User: A tyrosine on a helix lies at the centre of this site on the ferric uptake regulation protein from Pseudomonadota. How does my 64-residue minibinder meet it?

Target: MPEERSELRKAGLKVTHPRLQILKLLEETPQKHMTADEIYRSLMSGGEEIGLATVYRVLNQFESAGLVRKHLFTDAGGTSTQACYELDEGGHHDHMVCEDTGKVIEFYDEQIEKRQEEIAREHGYEIVNHSLVMYVRPIKKA

Starting binder: SNRLKRRFKRKLKRLLRRKASMSQAEFAAEMFALLAEIDANGIGDEGMDLDATVKELAAEIAAQ

Backbone model:
Amino acid sequence: MPEERSELRKAGLKVTHPRLQILKLLEETPQKHMTADEIYRSLMSGGEEIGLATVYRVLNQFESAGLVRKHLFTDAGGTSTQACYELDEGGHHDHMVCEDTGKVIEFYDEQIEKRQEEIAREHGYEIVNHSLVMYVRPIKKA
Amino acid sequence: SNRLKRRFKRKLKRLLRRKASMSQAEFAAEMFALLAEIDANGIGDEGMDLDATVKELAAEIAAQ
């Protein structure tokens, strides 16, 4: 984990076993957006003895240090909100959330970004930051 | 103090019991608020083993 140790030090965080394991998980997971409970369960399934409260502490420390971003998405039932975390890799992307499965799909489209900038300028503003979340479902074949 | 630590343990157990009736975001926000209270009272990360409390409550629930 030399890369993970370096990232922690660059963020001003002491290297600890829970921090290394959580950072490694977030870097390696194909599920790019995870709740704290999913992180906890994944670590436990991998044989790690990192407790639930420790996971919350580390995620809070990572968010404060700029290592992760927190997003609020509606779950697959459409009735409750989830706090999901991903690595803060510095790039911008938007999100789709599948209403049927809760799967989160990242996307970036230059024409959407330009149109958003045009709309803001038409109202006398420039965009400082934005987040687009679309709730979607699979297209049924005819 | 030991009195404050017992109070925070009780708050954590109450929160964990409500977890199934809360959205994940609500639970996360309350957990962060509890951690902030603990820090504000000078206990800090190493002053209290909250994971032992989580484990105690999980065992209590499994026994019911």

Advisor: Every structure and binding outcome here is computed, not measured. The tyrosine is target Tyr56, covered by Phe27, Ala28, Met31, Phe32 and Leu35 from the binder's second helix. Earlier in that helix, Gln24 and Ala25 meet the target strand running from Thr81 to Ala83. Binder Asp51 hydrogen-bonds to the backbone of target Leu52, Ala53 and Thr54, while binder Lys19 and Asp45 form salt bridges with target Asp37 and Arg57, respectively.

User: What does the first round's edit, Leu50Thr in the binder's third helix, do?

Advisor: Predicted binding is improved. Leucine only grazes target Ala53 and Arg57, whereas threonine rests against Ala53 and hydrogen-bonds to Arg57. Binder Leu35 also gains contact with Ala53, though binder Asp45 loses a hydrogen bond to target Gln61. A small hydroxyl-bearing side chain probably suits the arginine's polar tip. This becomes the working design.

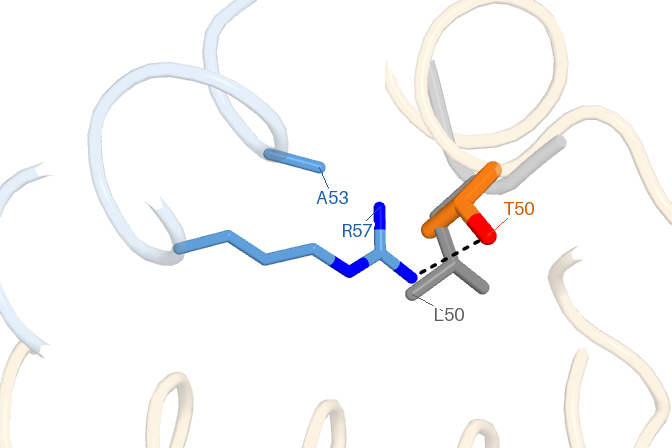
Leu50Thr, with the old side chain in gray, the new one in orange, and target Ala53 and Arg57 in blue. Here and below, any dashes link polar atoms that lie close in one sampled model; a bond that most other predictions lack is treated as absent in the text.

User: What about Ala25Glu, in the second helix?

Advisor: The modelled interface deteriorates sharply. Alanine nestles against target Thr81 and Gln82, with a backbone-to-backbone hydrogen bond to Thr81. Glutamate keeps that bond but trades Gln82 for target Leu72, and binder Leu35 leaves Tyr56. Its size or charge may be responsible. Ala25 stays.

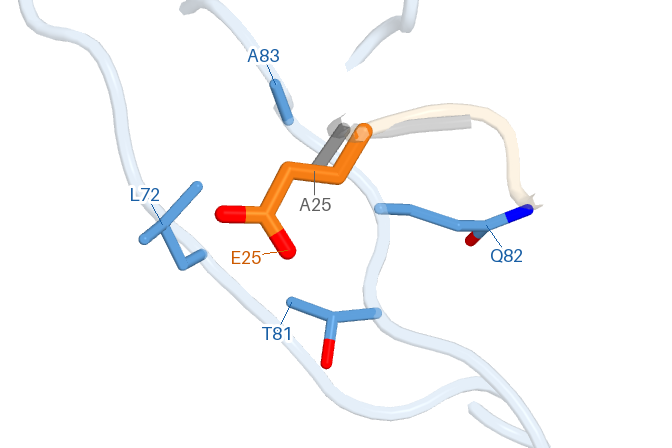
Ala25Glu beside target Leu72, Thr81, Gln82 and Ala83.

User: And Asn2Arg, in the first helix?

Advisor: It is predicted to be advantageous. Neither asparagine nor arginine touches the target consistently, so the contacts do not explain the gain. Arg2 joins Thr50 in the working design.

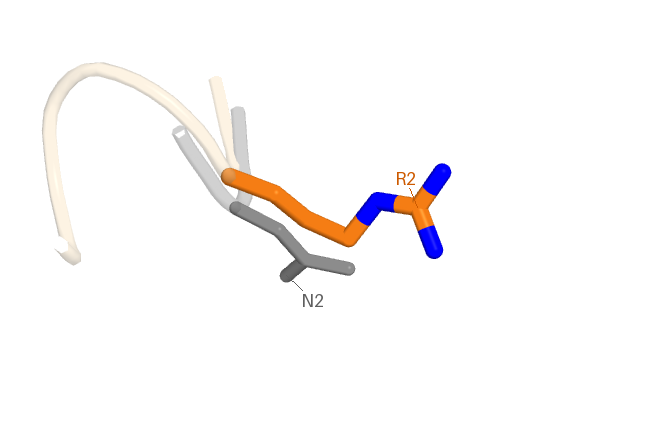
Asn2Arg, with no target residue near enough to draw.

User: How does Met31Phe fare in the second helix?

Advisor: Predicted binding is essentially unchanged. Methionine lies against target Tyr56, and phenylalanine keeps that contact while reaching target Leu52 and Ala53. Meanwhile, binder Phe32 loses target Tyr85, so the gains and the loss may cancel. The working design keeps Met31.

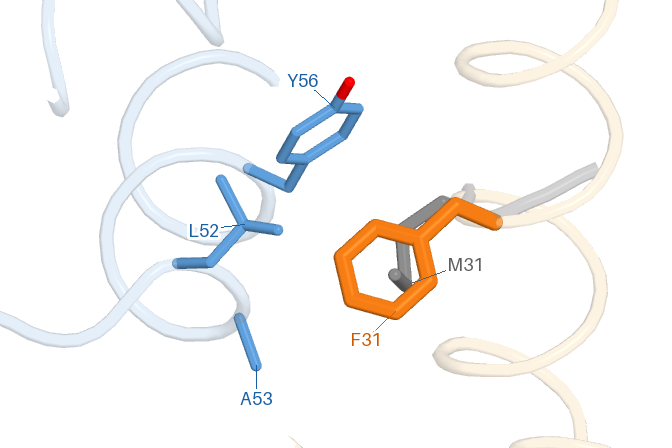
Met31Phe with target Leu52, Ala53 and Tyr56.

User: What happens with Asp51Pro, in the third helix?

Advisor: It is computed to be highly unfavorable. Aspartate sits against target Gly51 and Ala53 and bonds to the backbone from Leu52 to Thr54. A target helix begins there, and the free backbone NH groups of a first turn suit a carboxylate. Proline's side chain cannot accept such bonds, which may be why the variant has no reliable placement. Asp51 stays.

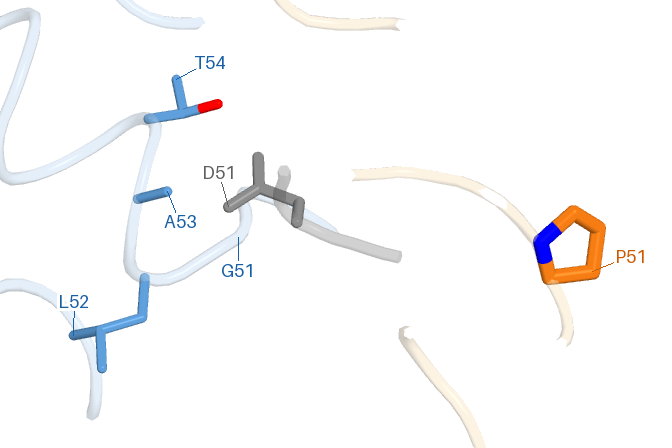
Asp51Pro laid onto the earlier design's pose, with target Gly51, Leu52, Ala53 and Thr54.

User: What does Ala25Lys do?

Advisor: Predicted binding is greatly reduced, and the edit is dropped. Alanine's fit against target Thr81 and Gln82 gives way to a complex too uncertain to interpret. Since both charges do badly here, side-chain size seems the likelier problem.

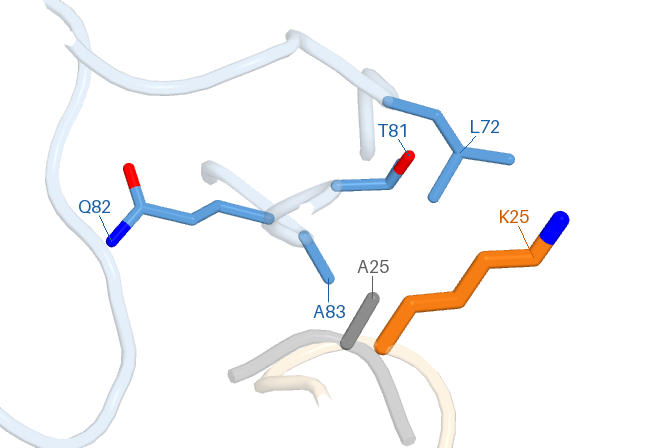
Ala25Lys near target Leu72, Thr81, Gln82 and Ala83.

User: How about Asp51Ala?

Advisor: This is predicted to be severely damaging, so Asp51 remains. A methyl group cannot reproduce aspartate's hydrogen bonds to the start of the target helix, and no dependable arrangement emerges. Alanine is comfortable in helices, which suggests that proline's backbone rigidity was not the only trouble earlier.

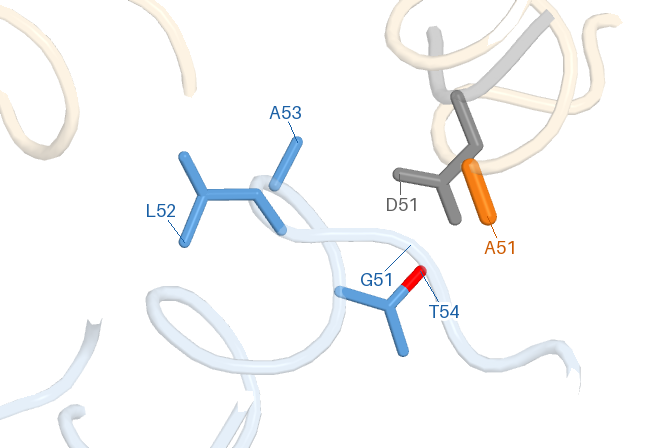
Asp51Ala with target Gly51, Leu52, Ala53 and Thr54.

User: And Asp51Glu?

Advisor: The modelled interface deteriorates greatly, and aspartate is kept. Glutamate makes the same packing contacts and hydrogen bonds along target Gly51 to Thr54, and binder Phe27 even gains target Leu52. The contacts therefore leave the loss unexplained. Perhaps the longer side chain reaches those partners only with strain.

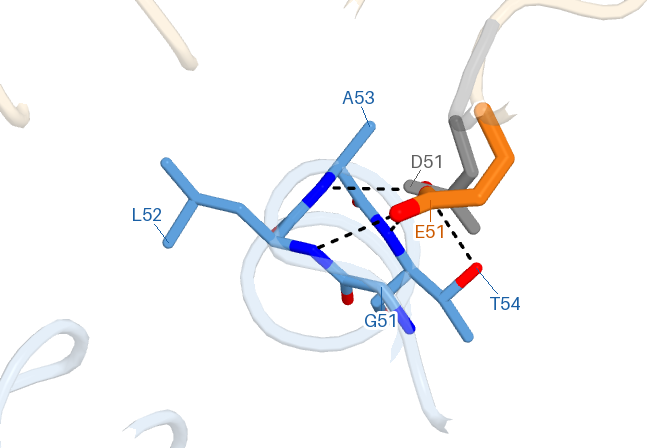
Asp51Glu beside target Gly51, Leu52, Ala53 and Thr54.

User: What comes of Ala25His?

Advisor: It is computed to be strongly unfavorable and is set aside. Histidine retains alanine's contacts with target Thr81 and Gln82, including the backbone bond, and adds target Leu72. No lost contact accounts for the result, although the ring may crowd the strand.

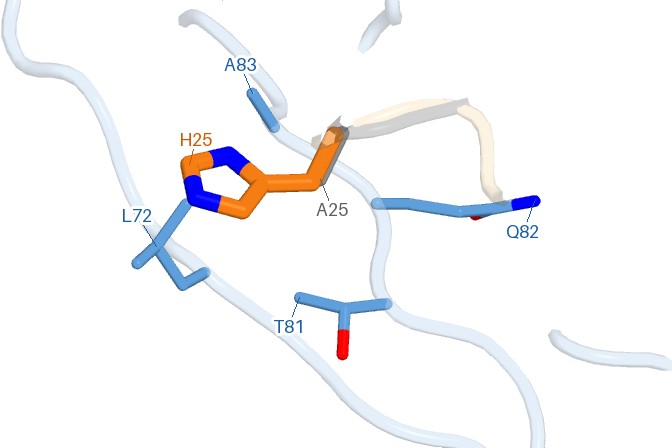
Ala25His with target Leu72, Thr81, Gln82 and Ala83.

User: Next door on the binder, what does Gln24Leu do?

Advisor: Predicted binding is sharply reduced. Glutamine lies against target Thr35 and Gln82 and hydrogen-bonds to the backbone of Ala83. With leucine, the binder's position becomes uncertain. This polar patch probably needs the amide that leucine lacks, and Gln24 stays.

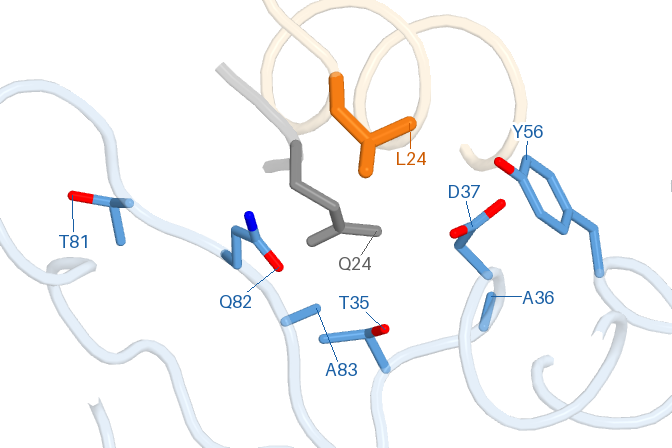
Gln24Leu among target residues including Thr35, Tyr56, Gln82 and Ala83.

User: How does the round with Asp51Thr go?

Advisor: The edit is predicted to be very damaging and is not kept. Aspartate's hydrogen-bonded seat on the target helix is replaced by no trustworthy arrangement. Threonine can form hydrogen bonds but is neutral and branched. Together, the variants here suggest that both aspartate's charge and its reach matter.

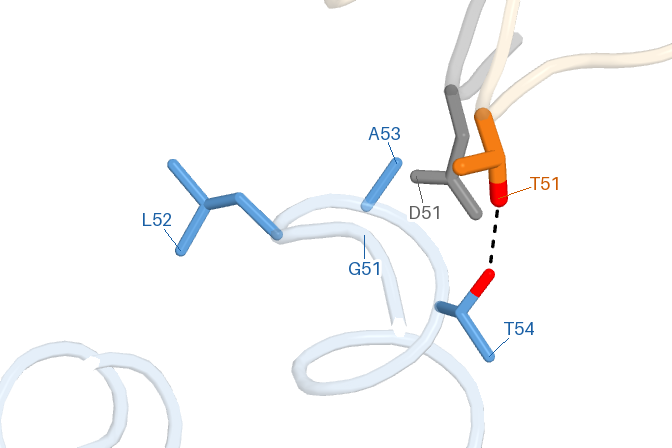
Asp51Thr near target Gly51, Leu52, Ala53 and Thr54.

User: What about Ala28Gly, in the second helix?

Advisor: The modelled interface deteriorates markedly. Alanine's methyl group presses on target Tyr56, whereas glycine hardly reaches it, and binder Phe32 loses target Tyr85. Removing the methyl probably leaves a gap and may also loosen the helix. Ala28 is retained.

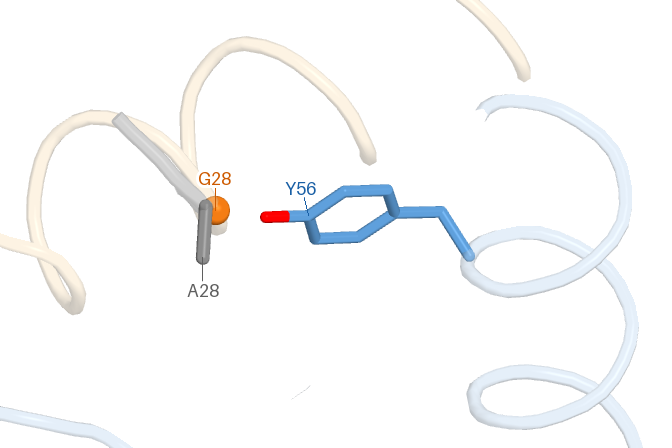
Ala28Gly beside target Tyr56.

User: Further along that helix, what does Leu35Glu do?

Advisor: It is computed to be very unfavorable. In the working design, leucine leans on target Ala53 and Arg57, while the glutamate variant cannot be placed with confidence. Although an acid might pair with arginine, this spot seems to need nonpolar packing against alanine and the arginine's hydrocarbon stem. Leu35 stays.

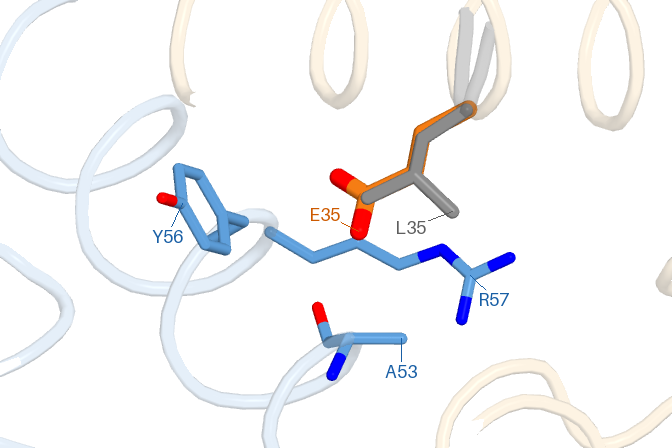
Leu35Glu laid onto the earlier design's pose, with target Ala53, Tyr56 and Arg57.

User: And Ala25Val?

Advisor: Predicted binding is much reduced, so alanine remains. Its close fit on target Thr81 and Gln82 has no reliable counterpart with valine. Even this modest, uncharged enlargement may be too much so near the strand.

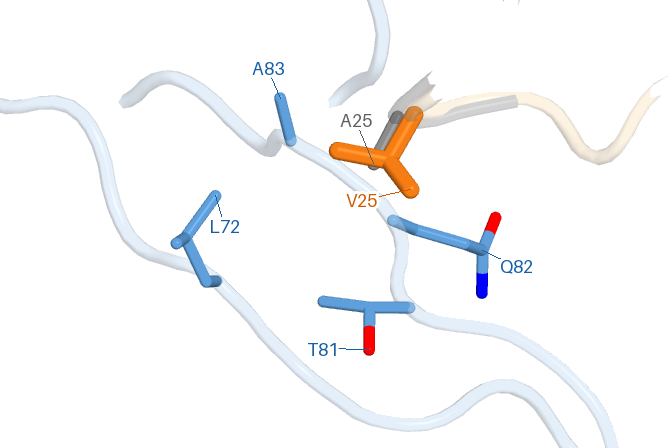
Ala25Val near target Leu72, Thr81, Gln82 and Ala83.

User: What is the effect of Ala28Phe?

Advisor: It is predicted to be highly damaging. Instead of resting on target Tyr56, the new ring meets target Asp37, Tyr40 and Leu52, and the binder shifts. New contacts form, but binder Lys19 loses its salt bridge to Asp37, and binder Ser23 and Gln24 leave target Ser80 and Thr35. With glycine also doing poorly, the space over Tyr56 appears sized for a methyl group. Ala28 stays.

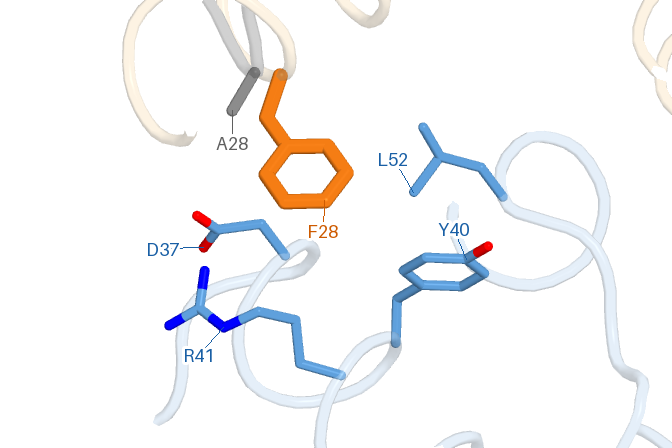
Ala28Phe with the old binder laid onto the new pose, showing target Asp37, Tyr40, Arg41 and Leu52.

User: How does Ala25Leu fare?

Advisor: The modelled interface deteriorates severely, and the edit is discarded. Leucine still touches target Thr81 but loses alanine's backbone bond and its contact with Gln82. Binder Ser23 leaves target Ser80, while binder Phe27 gains target Leu52. Every replacement tried here is larger than alanine, which points to a shortage of room.

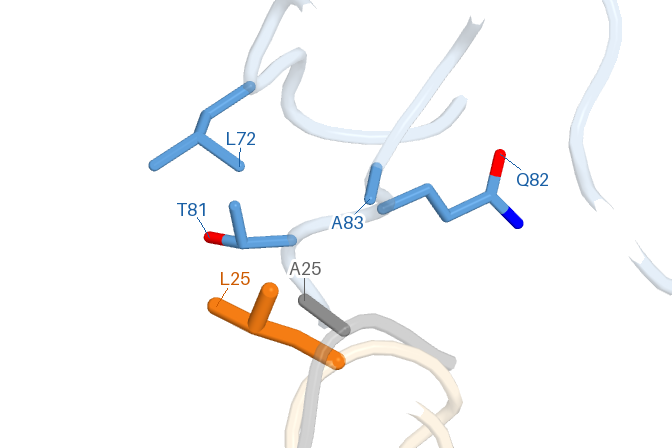
Ala25Leu beside target Leu72, Thr81, Gln82 and Ala83.

User: Back in the third helix, what about Thr50Asp?

Advisor: Predicted binding is greatly reduced. Threonine touches target Ala53 and bonds to Arg57, but aspartate finds no lasting partner. The binder shifts, making new contacts around target Gly51 to Ala53 while its Gln24 loses target Thr35 and Ala83. Another acid between binder Asp49 and Asp51 may cause local repulsion. Thr50 is kept.

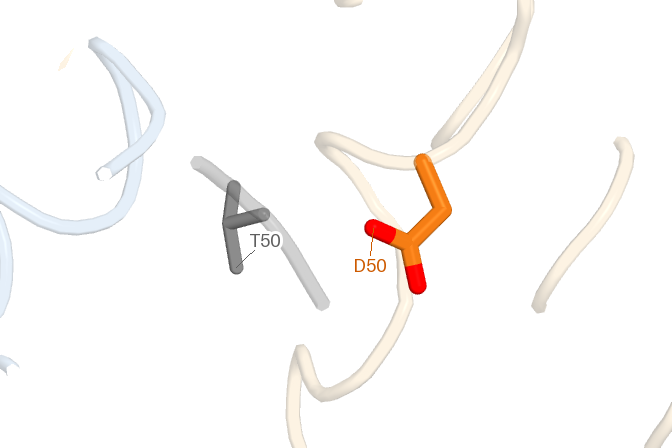
Thr50Asp with the old binder laid onto the new pose and no target residue near enough to draw.

User: What does Phe32Ile do in the second helix?

Advisor: The modelled interface improves. Phenylalanine contacts target Tyr56, Asn60 and Tyr85, while isoleucine keeps only Tyr56 and Asn60. The contacts alone do not explain the gain, though a smaller hydrophobic side chain may fit more easily. Ile32 enters the working design.

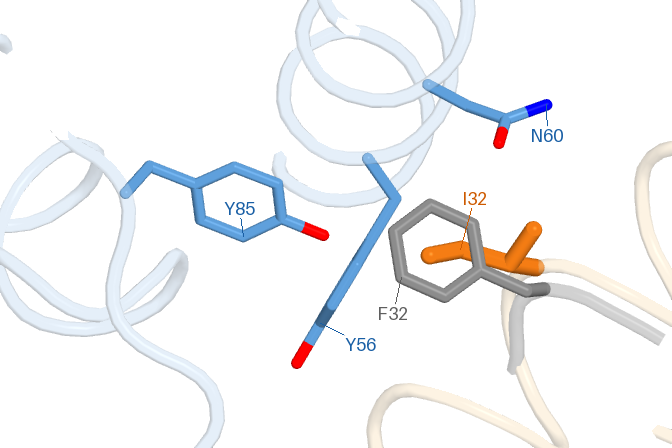
Phe32Ile with target Tyr56, Asn60 and Tyr85.

User: Which design is best overall?

Advisor: It is the one carrying Leu50Thr, Asn2Arg and Phe32Ile. Its predicted binding is greatly improved over the start, and its interface is modelled with confidence.

Final binder: SRRLKRRFKRKLKRLLRRKASMSQAEFAAEMIALLAEIDANGIGDEGMDTDATVKELAAEIAAQ

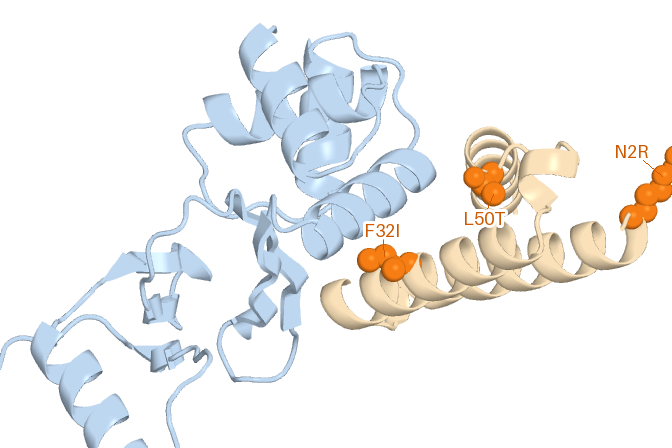
The whole final complex, with the target in pale blue, the binder in pale orange, and the changed side chains Arg2, Ile32 and Thr50 as orange spheres.

User: So what does this target want from a binder?

Advisor: The predictions favor a hydrophobic helix face over target Tyr56, built from binder Phe27, Ala28, Met31 and Ile32, with Leu35 extending it to target Ala53 and Arg57. Position 31 tolerates phenylalanine, and position 32 prefers isoleucine to it.

On one side, they favor binder Gln24's amide and a small Ala25 against the target strand. On the other, they favor binder Asp51's short carboxylate capping the target helix, and a small, neutral, polar Thr50 beside target Arg57. Binder Lys19 and Asp39 add salt bridges to target Asp37 and Arg57 in the final model, though neither was edited. Binder Arg2 is favored without any steady contact.

They argue against enlarging binder Ala25, shrinking Ala28 or making it bulky, putting leucine at 24 or acids at 35 and 50, and replacing Asp51, even with glutamate.